Client: The target is nucleoside-triphosphatase from Eubacteriales: MKNKIFITAKPGSGKTTAIKEIVSQIGIEKCKGFYTEEIRKNQKRAGFKIKTLDGREGILASTDSKSGLRHGKYGLDIETFEELCLSSIESGIDDDKVIVIDEVGPMEMHSEKFKTLLKIIIKRPSIVIGSICYRNFPWIDEFKRSKEIEVIELNLENRNDIPSIVLTKLGIK

The starting nanobody is: QVQLQESGGGLVQPGGSLRLSCAASGSVTSDHLFGWYRQPPGKQREWVATISSRGLAIYADSVKGRFAISRDNAKNTVYLQMNDLKPEDTAVYYCNASRDMRNSWGQGTQVTVSS

Predicted structure:
């Protein structure tokens, strides 16, 4: 029985909303980890930020960044991402906490630390829920094939059922 | 402000071992993340290992299985045990402390692996 479940979906299909619903039903105090959210300027996507479940925030990617490390038009702040990710997750790995990882995506793949953390987490007893990018990306595709994890596709037809399906698979409801 | 001072570097033969220490002082807390980075000759600084506030250790692939990071919160000291050293491990090693998206760096200690 797999207790590492990742939701994949086409952009804008409600991955983060489904994860937030699952966290709400579990109880936020029983969860550790983070979400990724868009930053918009003048109604255009201008970057992404990390928001931890314990209330911290930081910029992952921004069009305004002068960083030499880039992903498309975005300058990346991988060090901020790594600190928020590691610090928000570590306290749950050796506890009875559910680990939330939103998202395993192409930008996050610039972090060797994050890749290493993912491989450790999925071998630990803790429940993991998260999201994973829909499009093909070599490292992520290999990660999706890990025997420890289950990937569930969310679409417009099933998105309202996904939280219940995940909670049932985890033995929570 | 966190102040970091590395020590323990030196010259060692391939296959040898070294233990690096990083003494942290100032506004250091148990919530800090600590790490080791290294800068090989003529190359950019690269990540080696990180230890979280609760003791979770993660390593770059190039050192996994050979290096061990640890911390002693009572002494505010971080260690890097380096075993089975190779010539490509030759670098200046830097200690890093991170909290609240603020990074502090030590001045570095030289490790040279040469026969």
């Amino acid at each position: 029985m797999k207790n590492k479940i990742f939701i994949t979906a086409k952009p804008g299909s409600g991955k983060t909303t489904a994860i937030k619903e699952i966290v709400s039903q579990i109880g936020i105090e029983k969860c550790k980890g983070f979400y990724t959210e868009e930053i918009r300027k003048n109604q255009k996507r201008a970057g992404f930020k990390i928001k931890t479940l314990d209330g911290r925030e930081g910029i992952l990617a921004s069009t305004d960044s002068k960083s030499g490390l880039r992903h498309g038009k975005y300058g990346l702040d991988i060090e901020t991402f790594e600190e928020l990710c590691l610090s928000s997750i570590e306290s749950g790995i050796d506890d009875d906490k559910v680990i939330v990882i939103d998202e395993v995506g192409p930008m996050e793949m610039h972090s060797e630390k994050f890749k290493t953390l993912l491989k450790i987490i999925i071998k630990r007893p803790s429940i993991v829920i998260g999201s994973i990018c829909y499009r093909n990306f070599p490292w992520i595709d290999e990660f999706k094939r890990s025997k420890e994890i289950e990937v569930i596709e969310l679409n417009l037809e099933n998105r309202n059922d996904i939280p219940s399906i995940v909670l049932t698979k985890l033995g929570i409801k | 402000q966190v102040q970091l001072q590395e020590s323990g570097g030196g010259l060692v033969q391939p296959g040898g071992s070294l233990r690096l220490s990083c003494a942290a002082s100032g506004s250091v807390t148990s919530d800090h993340l600590f790490g080791w980075y290294r800068q090989p000759p003529g190359k950019q600084r690269e990540w080696v290992a990180t230890i979280s506030s609760r003791g979770l250790a993660i390593y770059a692939d190039s050192v996994k299985g050979r290096f061990a990071i640890s911390r002693d919160n009572a002494k505010n000291t971080v260690y890097l045990q380096m075993n089975d050293l190779k010539p490509e491990d030759t670098a200046v090693y830097y200690c890093n402390a991170s909290r609240d998206m603020r990074n502090s760096w030590g001045q570095g200690t030289q490790v040279t692996v040469s026969s």

Consultant: All structures and outcomes here come from computation, not from experiment.

Client: Numbering each chain sequentially, is binding worse or better with the nanobody swap Tyr59Ile?

Consultant: Better, by prediction, so it enters the working design. Both side chains at this CDR2 position only graze target Thr116, which doesn't explain the gain. The effect may be indirect, since the binder's nearby Asp61 gains a salt bridge to target Lys119.

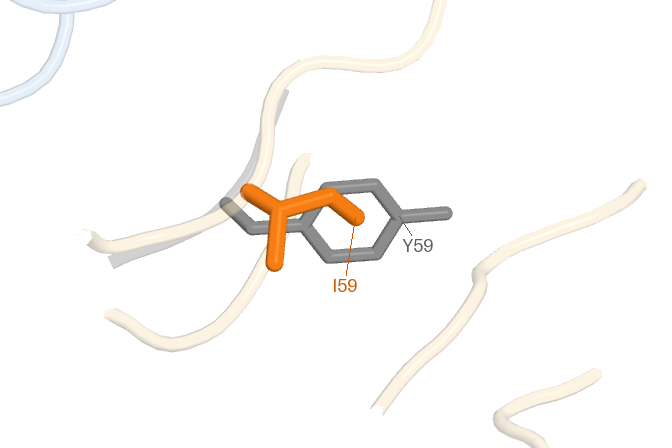
Tyr59Ile, with the old side chain gray and the new one orange; target residues, blue in close-ups, are too distant to appear here. Here and below, any dashes link polar atoms that lie close in one sampled model; the text counts only contacts that most of the models share.

Client: Would Ile58Leu/Asn103Arg outcompete the working design for the target?

Consultant: Yes, it is predicted to, and both swaps are kept. In CDR2, Leu58 still lies against target Thr116 and Leu117 but trades Lys113 and Ile120 for Leu86. In CDR3, Asn103 has no lasting contact, whereas Arg103 forms salt bridges to target Glu79 and Glu83 and a hydrogen bond to Thr80. A positive charge plausibly suits that acidic patch, though the trial cannot divide the credit.

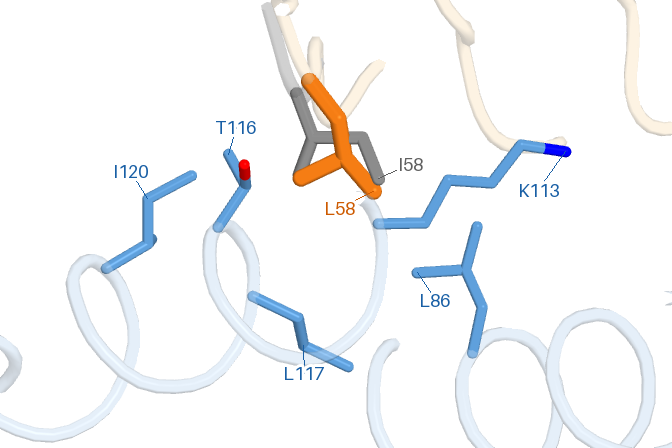
Ile58Leu beside target Leu86, Lys113, Thr116, Leu117 and Ile120.

Client: Does Leu58Met/Arg103Gly make the binder stick better?

Consultant: No, predicted binding is far worse. Met58 keeps leucine's partners and adds target Ile120, but Gly103 gives up the links to Glu79, Thr80 and Glu83. Binder Ser98 also loses its hydrogen bond to Glu83. Those polar losses are a likely cause, although methionine may contribute.

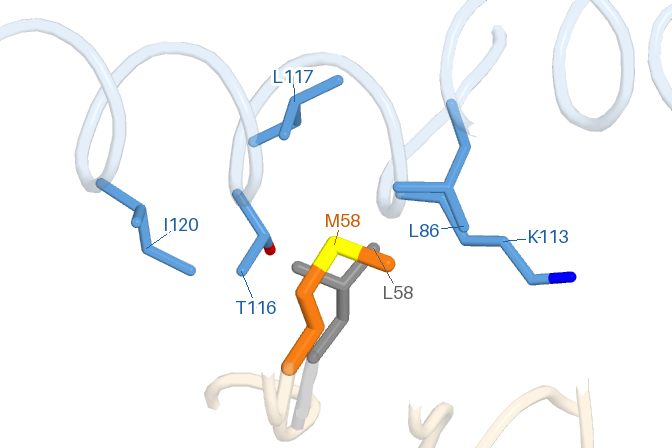
Leu58Met with target Leu86, Lys113, Thr116, Leu117 and Ile120.

Client: How does Ser52Tyr affect recognition of the target?

Consultant: Predicted recognition is essentially the same, so serine stays. In CDR2, Ser52 touches target Leu86 and hydrogen-bonds to Glu90. Tyrosine instead bonds to the Glu82 backbone and rests against Leu86, Ser87 and Glu90. Elsewhere, binder Gly55 bonds to Glu90 and Leu58 reaches target Lys113, but binder Leu33 and Leu58 both leave Leu86. The gains and losses may cancel.

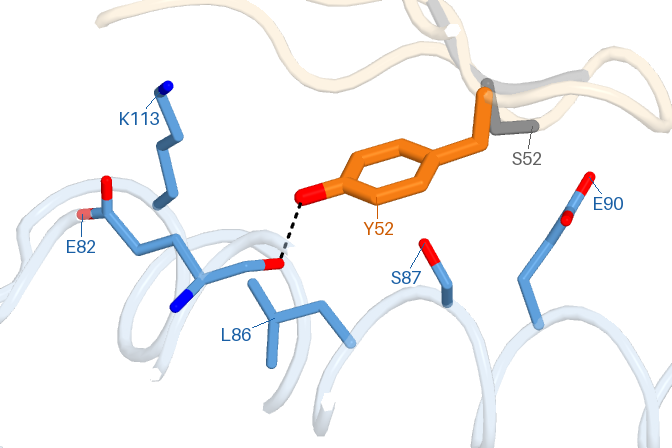
Ser52Tyr among target Glu82, Leu86, Ser87, Glu90 and Lys113.

Client: What happens to binding when the binder carries Arg99Trp?

Consultant: It is expected to stay level, and the swap is not adopted. This CDR3 arginine only brushes target Glu83, and tryptophan makes similarly faint contact with Arg56, Glu83 and Ser87. The position seems too peripheral to make use of a large ring.

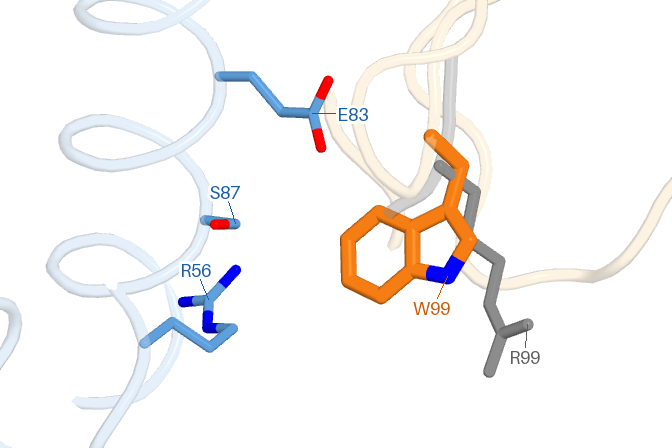
Arg99Trp near target Arg56, Glu83 and Ser87.

Client: Is binding worse or better with Leu58Val/Met101Arg?

Consultant: Much worse, the prediction says. The shorter Val58 keeps target Thr116 but no longer reaches Leu86 or Leu117. In CDR3, Arg101 retains the contact with target Thr80 and the backbone hydrogen bond to Glu83, while exchanging methionine's packing against Glu83 and Leu84 for a bond to the Glu57 backbone. Both swaps shed hydrophobic contact, so either could be responsible.

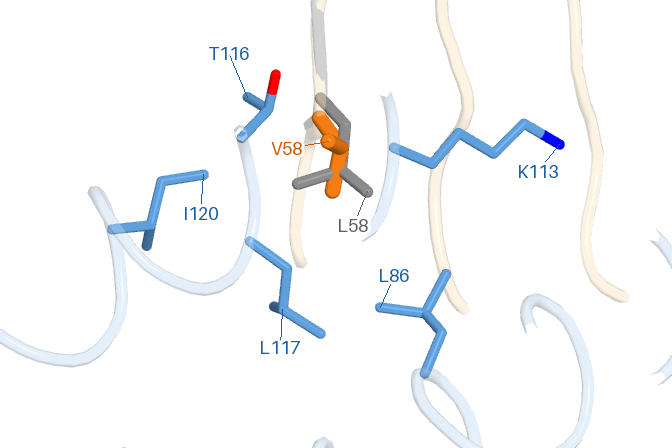
Leu58Val facing target Leu86, Lys113, Thr116, Leu117 and Ile120.

Client: Would Leu33Ile outcompete the working design?

Consultant: Yes, it is expected to, and Ile33 is carried forward. Either residue at this CDR1 position sits against target Glu83 and Leu86, so the contacts don't explain the difference. Isoleucine branches closer to the backbone and may fit that surface more snugly.

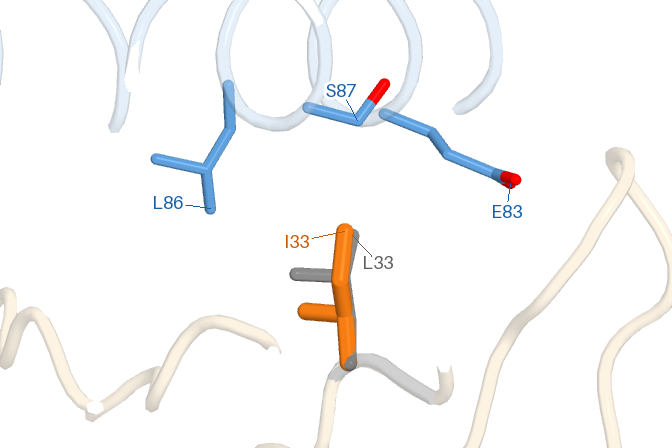
Leu33Ile next to target Glu83, Leu86 and Ser87.

Client: Does Leu58Gln make the binder stick better?

Consultant: No, modelled binding is far worse. The variant cannot be placed reliably on the target, so its contacts are unknown. Leucine lies against target Leu86, Thr116 and Leu117, and a polar amide would probably give up water there without finding enough hydrogen bonds in return.

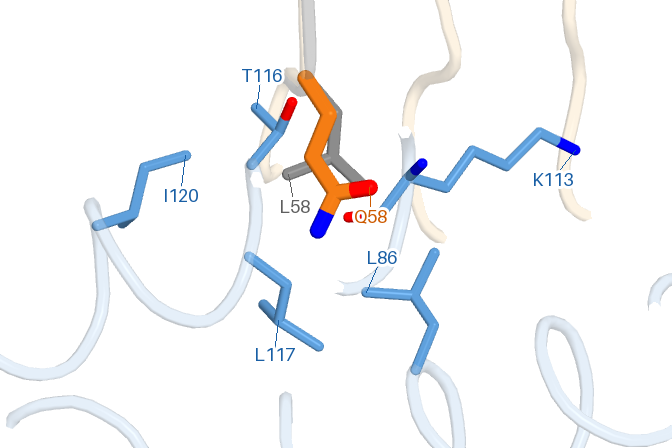
Leu58Gln overlaid on the earlier design's pose, with target Leu86, Thr116 and Leu117.

Client: What does Leu56Val/Arg103Glu do to recognition?

Consultant: Recognition is predicted to suffer greatly, and no dependable complex emerges. Leu56 in CDR2 only skims target Leu86, Ile93, Leu117, Ile120 and Arg124, while Arg103 engages Glu79, Thr80 and Glu83. Glutamate would probably be repelled by those acids, but its effect is not separated from valine's.

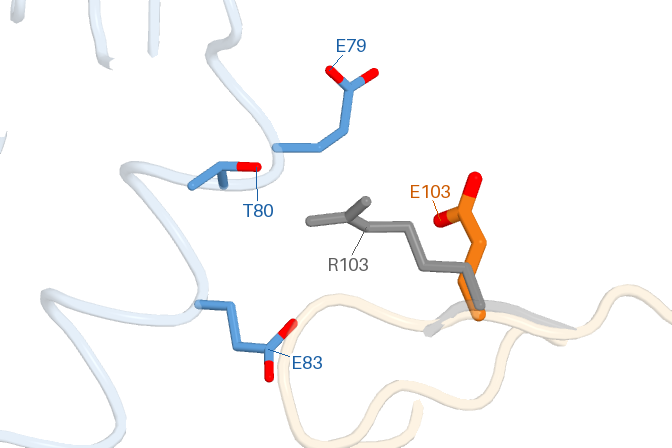
Arg103Glu overlaid on the earlier design's pose, with target Glu79, Thr80 and Glu83.

Client: What happens to binding with Ser53Ala/Arg54Leu?

Consultant: Computed binding deteriorates sharply, leaving the binder's placement uncertain. In the working design, both CDR2 residues hydrogen-bond to target Glu90, Arg54 through its backbone. Arg54 also bonds to the target's Ser91 backbone and forms a salt bridge with Asp95. Alanine and leucine side chains can supply neither hydrogen bonds nor charge, which may explain the loss.

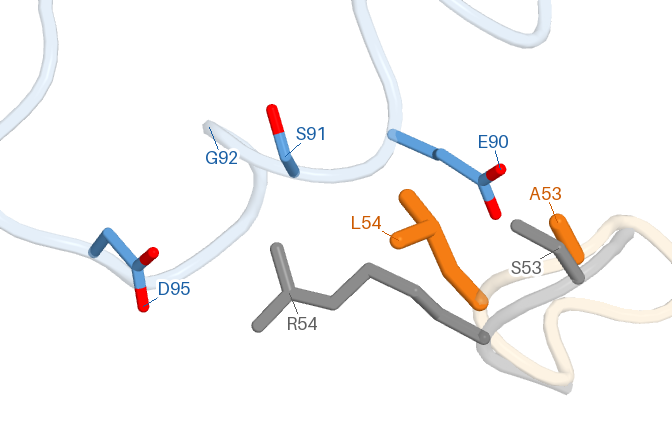
Ser53Ala/Arg54Leu overlaid on the earlier design's pose, with target Glu90, Ser91, Gly92 and Asp95.

Client: Is binding worse or better with Ser52Asn/Ser98Gly?

Consultant: Far worse in the prediction, with no trustworthy arrangement to inspect. Ser52 hydrogen-bonds to target Glu90, and Ser98 in CDR3 to Glu83. Glycine removes a hydroxyl and asparagine changes the bonding geometry, so the hold on both glutamates may be disturbed.

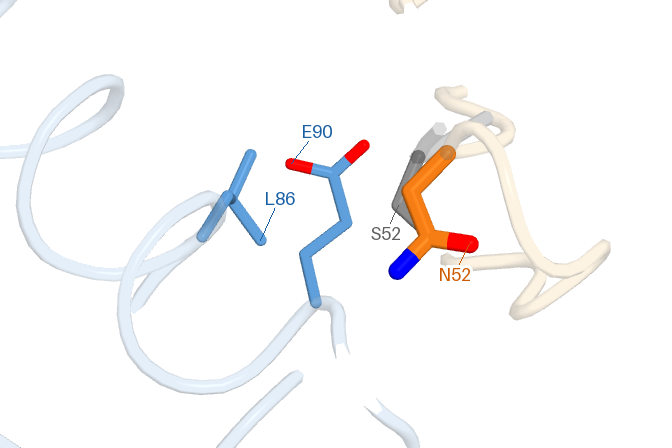
Ser52Asn with target Leu86 and Glu90.

Client: Would Ser52Arg outcompete the working design?

Consultant: No, it is predicted to lose heavily, and its placement is unresolved. Target Glu90 might seem to invite a positive charge, but binder residues 52 to 54 already surround it. Size alone is an unlikely explanation, since tyrosine is tolerated in the earlier trial. A long, charged chain may sit poorly between target Leu86 and the binder's own Arg54.

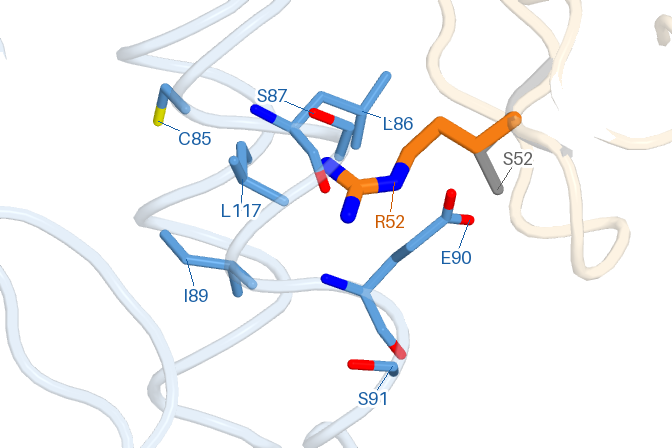
Ser52Arg overlaid on the earlier design's pose, with target residues including Leu86, Glu90 and Leu117.

Client: Does Ile33Leu/Arg54Thr make the binder stick better?

Consultant: No, expected binding is much worse, and no reliable complex forms in the model. Leu33 undoes an earlier gain, though it does contact target Glu83 and Leu86 in previous designs. That casts suspicion on Thr54, which is short and cannot replace arginine's salt bridge to target Asp95, but the trial doesn't isolate it.

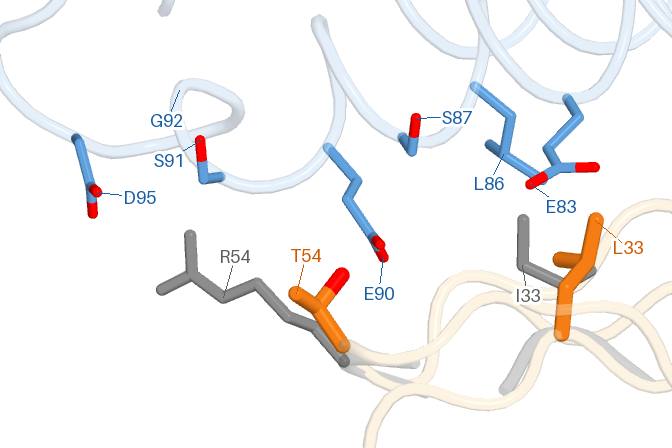
Ile33Leu/Arg54Thr overlaid on the earlier design's pose, with target Glu83, Leu86, Glu90, Ser91 and Asp95.

Client: How does Ser52Lys affect recognition?

Consultant: Predicted recognition suffers badly, and the new contacts cannot be assigned. Serine's compact link to target Glu90 again gives way to a long, positive side chain. The resemblance to arginine's outcome suggests that such a charge is hard to accommodate beside target Leu86.

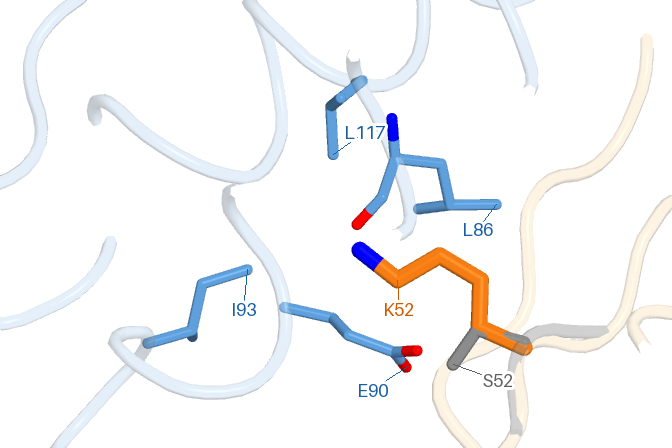
Ser52Lys overlaid on the earlier design's pose, with target Leu86, Glu90, Ile93 and Leu117.

Client: What happens to binding when the binder carries Ile33Met/Arg54Tyr?

Consultant: It is predicted to fall steeply, without a convincing docked structure. Flexible methionine may fit target Glu83 and Leu86 less well than isoleucine, and tyrosine lacks the charge that pairs Arg54 with target Asp95. Either or both could matter.

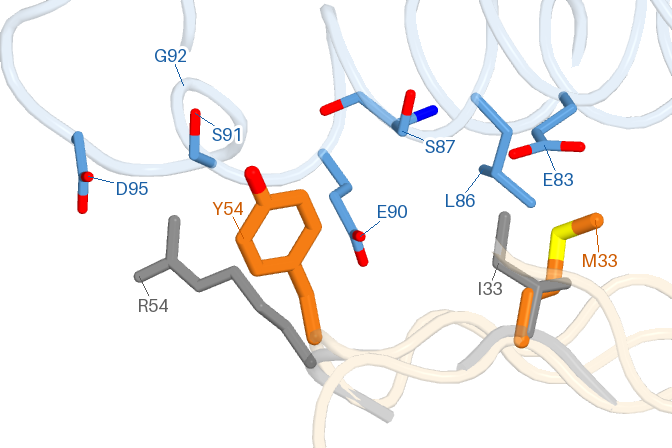
Ile33Met/Arg54Tyr overlaid on the earlier design's pose, with target Glu83, Leu86, Glu90, Ser91 and Asp95.

Client: Is binding worse or better with Leu58Val/Asp100Tyr?

Consultant: Far worse, as modelled, and the binder shifts on the target. Val58 loses leucine's hold on target Leu86, Thr116 and Leu117. In CDR3, Asp100's backbone hydrogen bond to target Glu83 gives way to a glancing contact between Tyr100 and target Lys113. Binder Ser53 also loses its bond to Glu90, and Arg54 its contacts with Ser91, so the disruption spreads beyond the swapped positions.

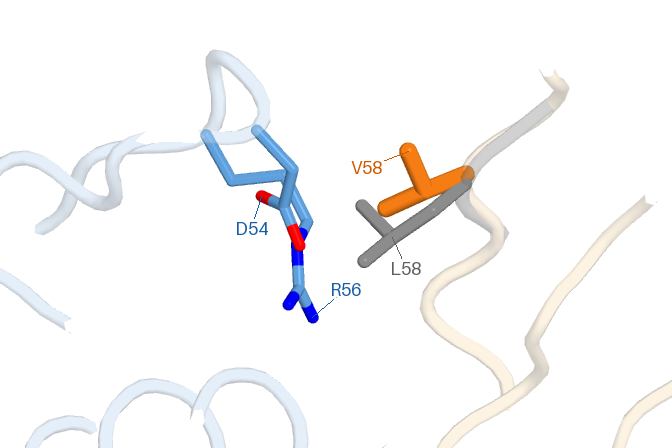
Leu58Val, with the old binder overlaid on the new pose, near target Asp54 and Arg56.

Client: Would Met101Gln outcompete the working design?

Consultant: Plausibly not; the predictions look evenly matched, so methionine stays. Glutamine keeps the contact with target Thr80 and the backbone bond to Glu83, and adds a bond to the Glu57 backbone. Binder Arg54 gains contact with target Asp94 but loses its Ser91 bond, while Arg103 loses its salt bridge to Glu83. These changes appear to balance.

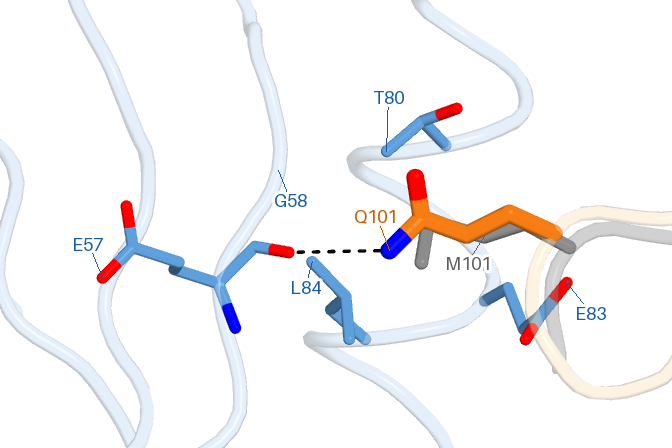
Met101Gln among target Glu57, Gly58, Thr80, Glu83 and Leu84.

Client: Which design is best overall?

Consultant: The one carrying Leu33Ile/Ile58Leu/Tyr59Ile/Asn103Arg, which has a confidently modelled interface and far better predicted binding than the start. Its sequence is: QVQLQESGGGLVQPGGSLRLSCAASGSVTSDHIFGWYRQPPGKQREWVATISSRGLALIADSVKGRFAISRDNAKNTVYLQMNDLKPEDTAVYYCNASRDMRRSWGQGTQVTVSS

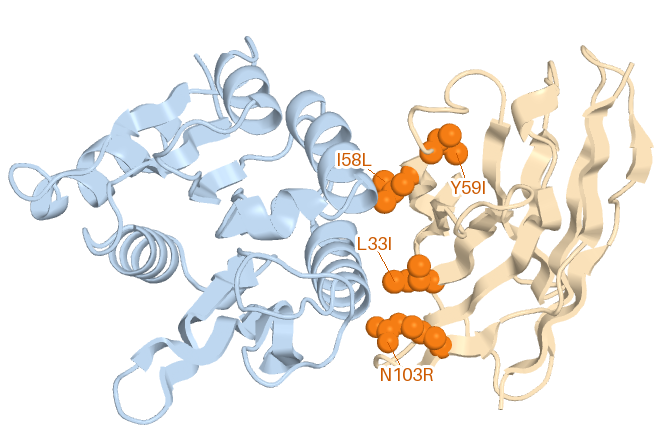
The final complex, with the target pale blue, the binder pale orange and side chains that differ from the start as orange spheres.

Client: What does this target want from a binder?

Consultant: The predictions favor closely fitting hydrophobic side chains around target Leu86, flanked by polar partners for its acidic residues. The hydrophobic part comes from binder Ile33 and from Leu58, which also reaches target Thr116 and Leu117. Isoleucine is preferred to tyrosine at 59, perhaps indirectly.

On one flank, binder Ser52 and Ser53 offer hydroxyls to target Glu90, and Arg54 pairs with Asp95. On the other, binder Arg103 meets target Glu79, Thr80 and Glu83, while Ser98 and the backbone at 100 and 101 also bond to Glu83. Framework residues Tyr37, Trp47 and Asp61 contact the target's Glu112, Lys113 and Lys119 patch, though no trial tests them.

The predictions argue against glutamine at 58 and arginine or lysine at 52. On the less certain evidence of paired swaps, they also disfavor valine at 58 and replacing Arg54 or Arg103. Tyr52, Trp99 and Gln101 are each tolerated, but their new contacts bring no predicted advantage.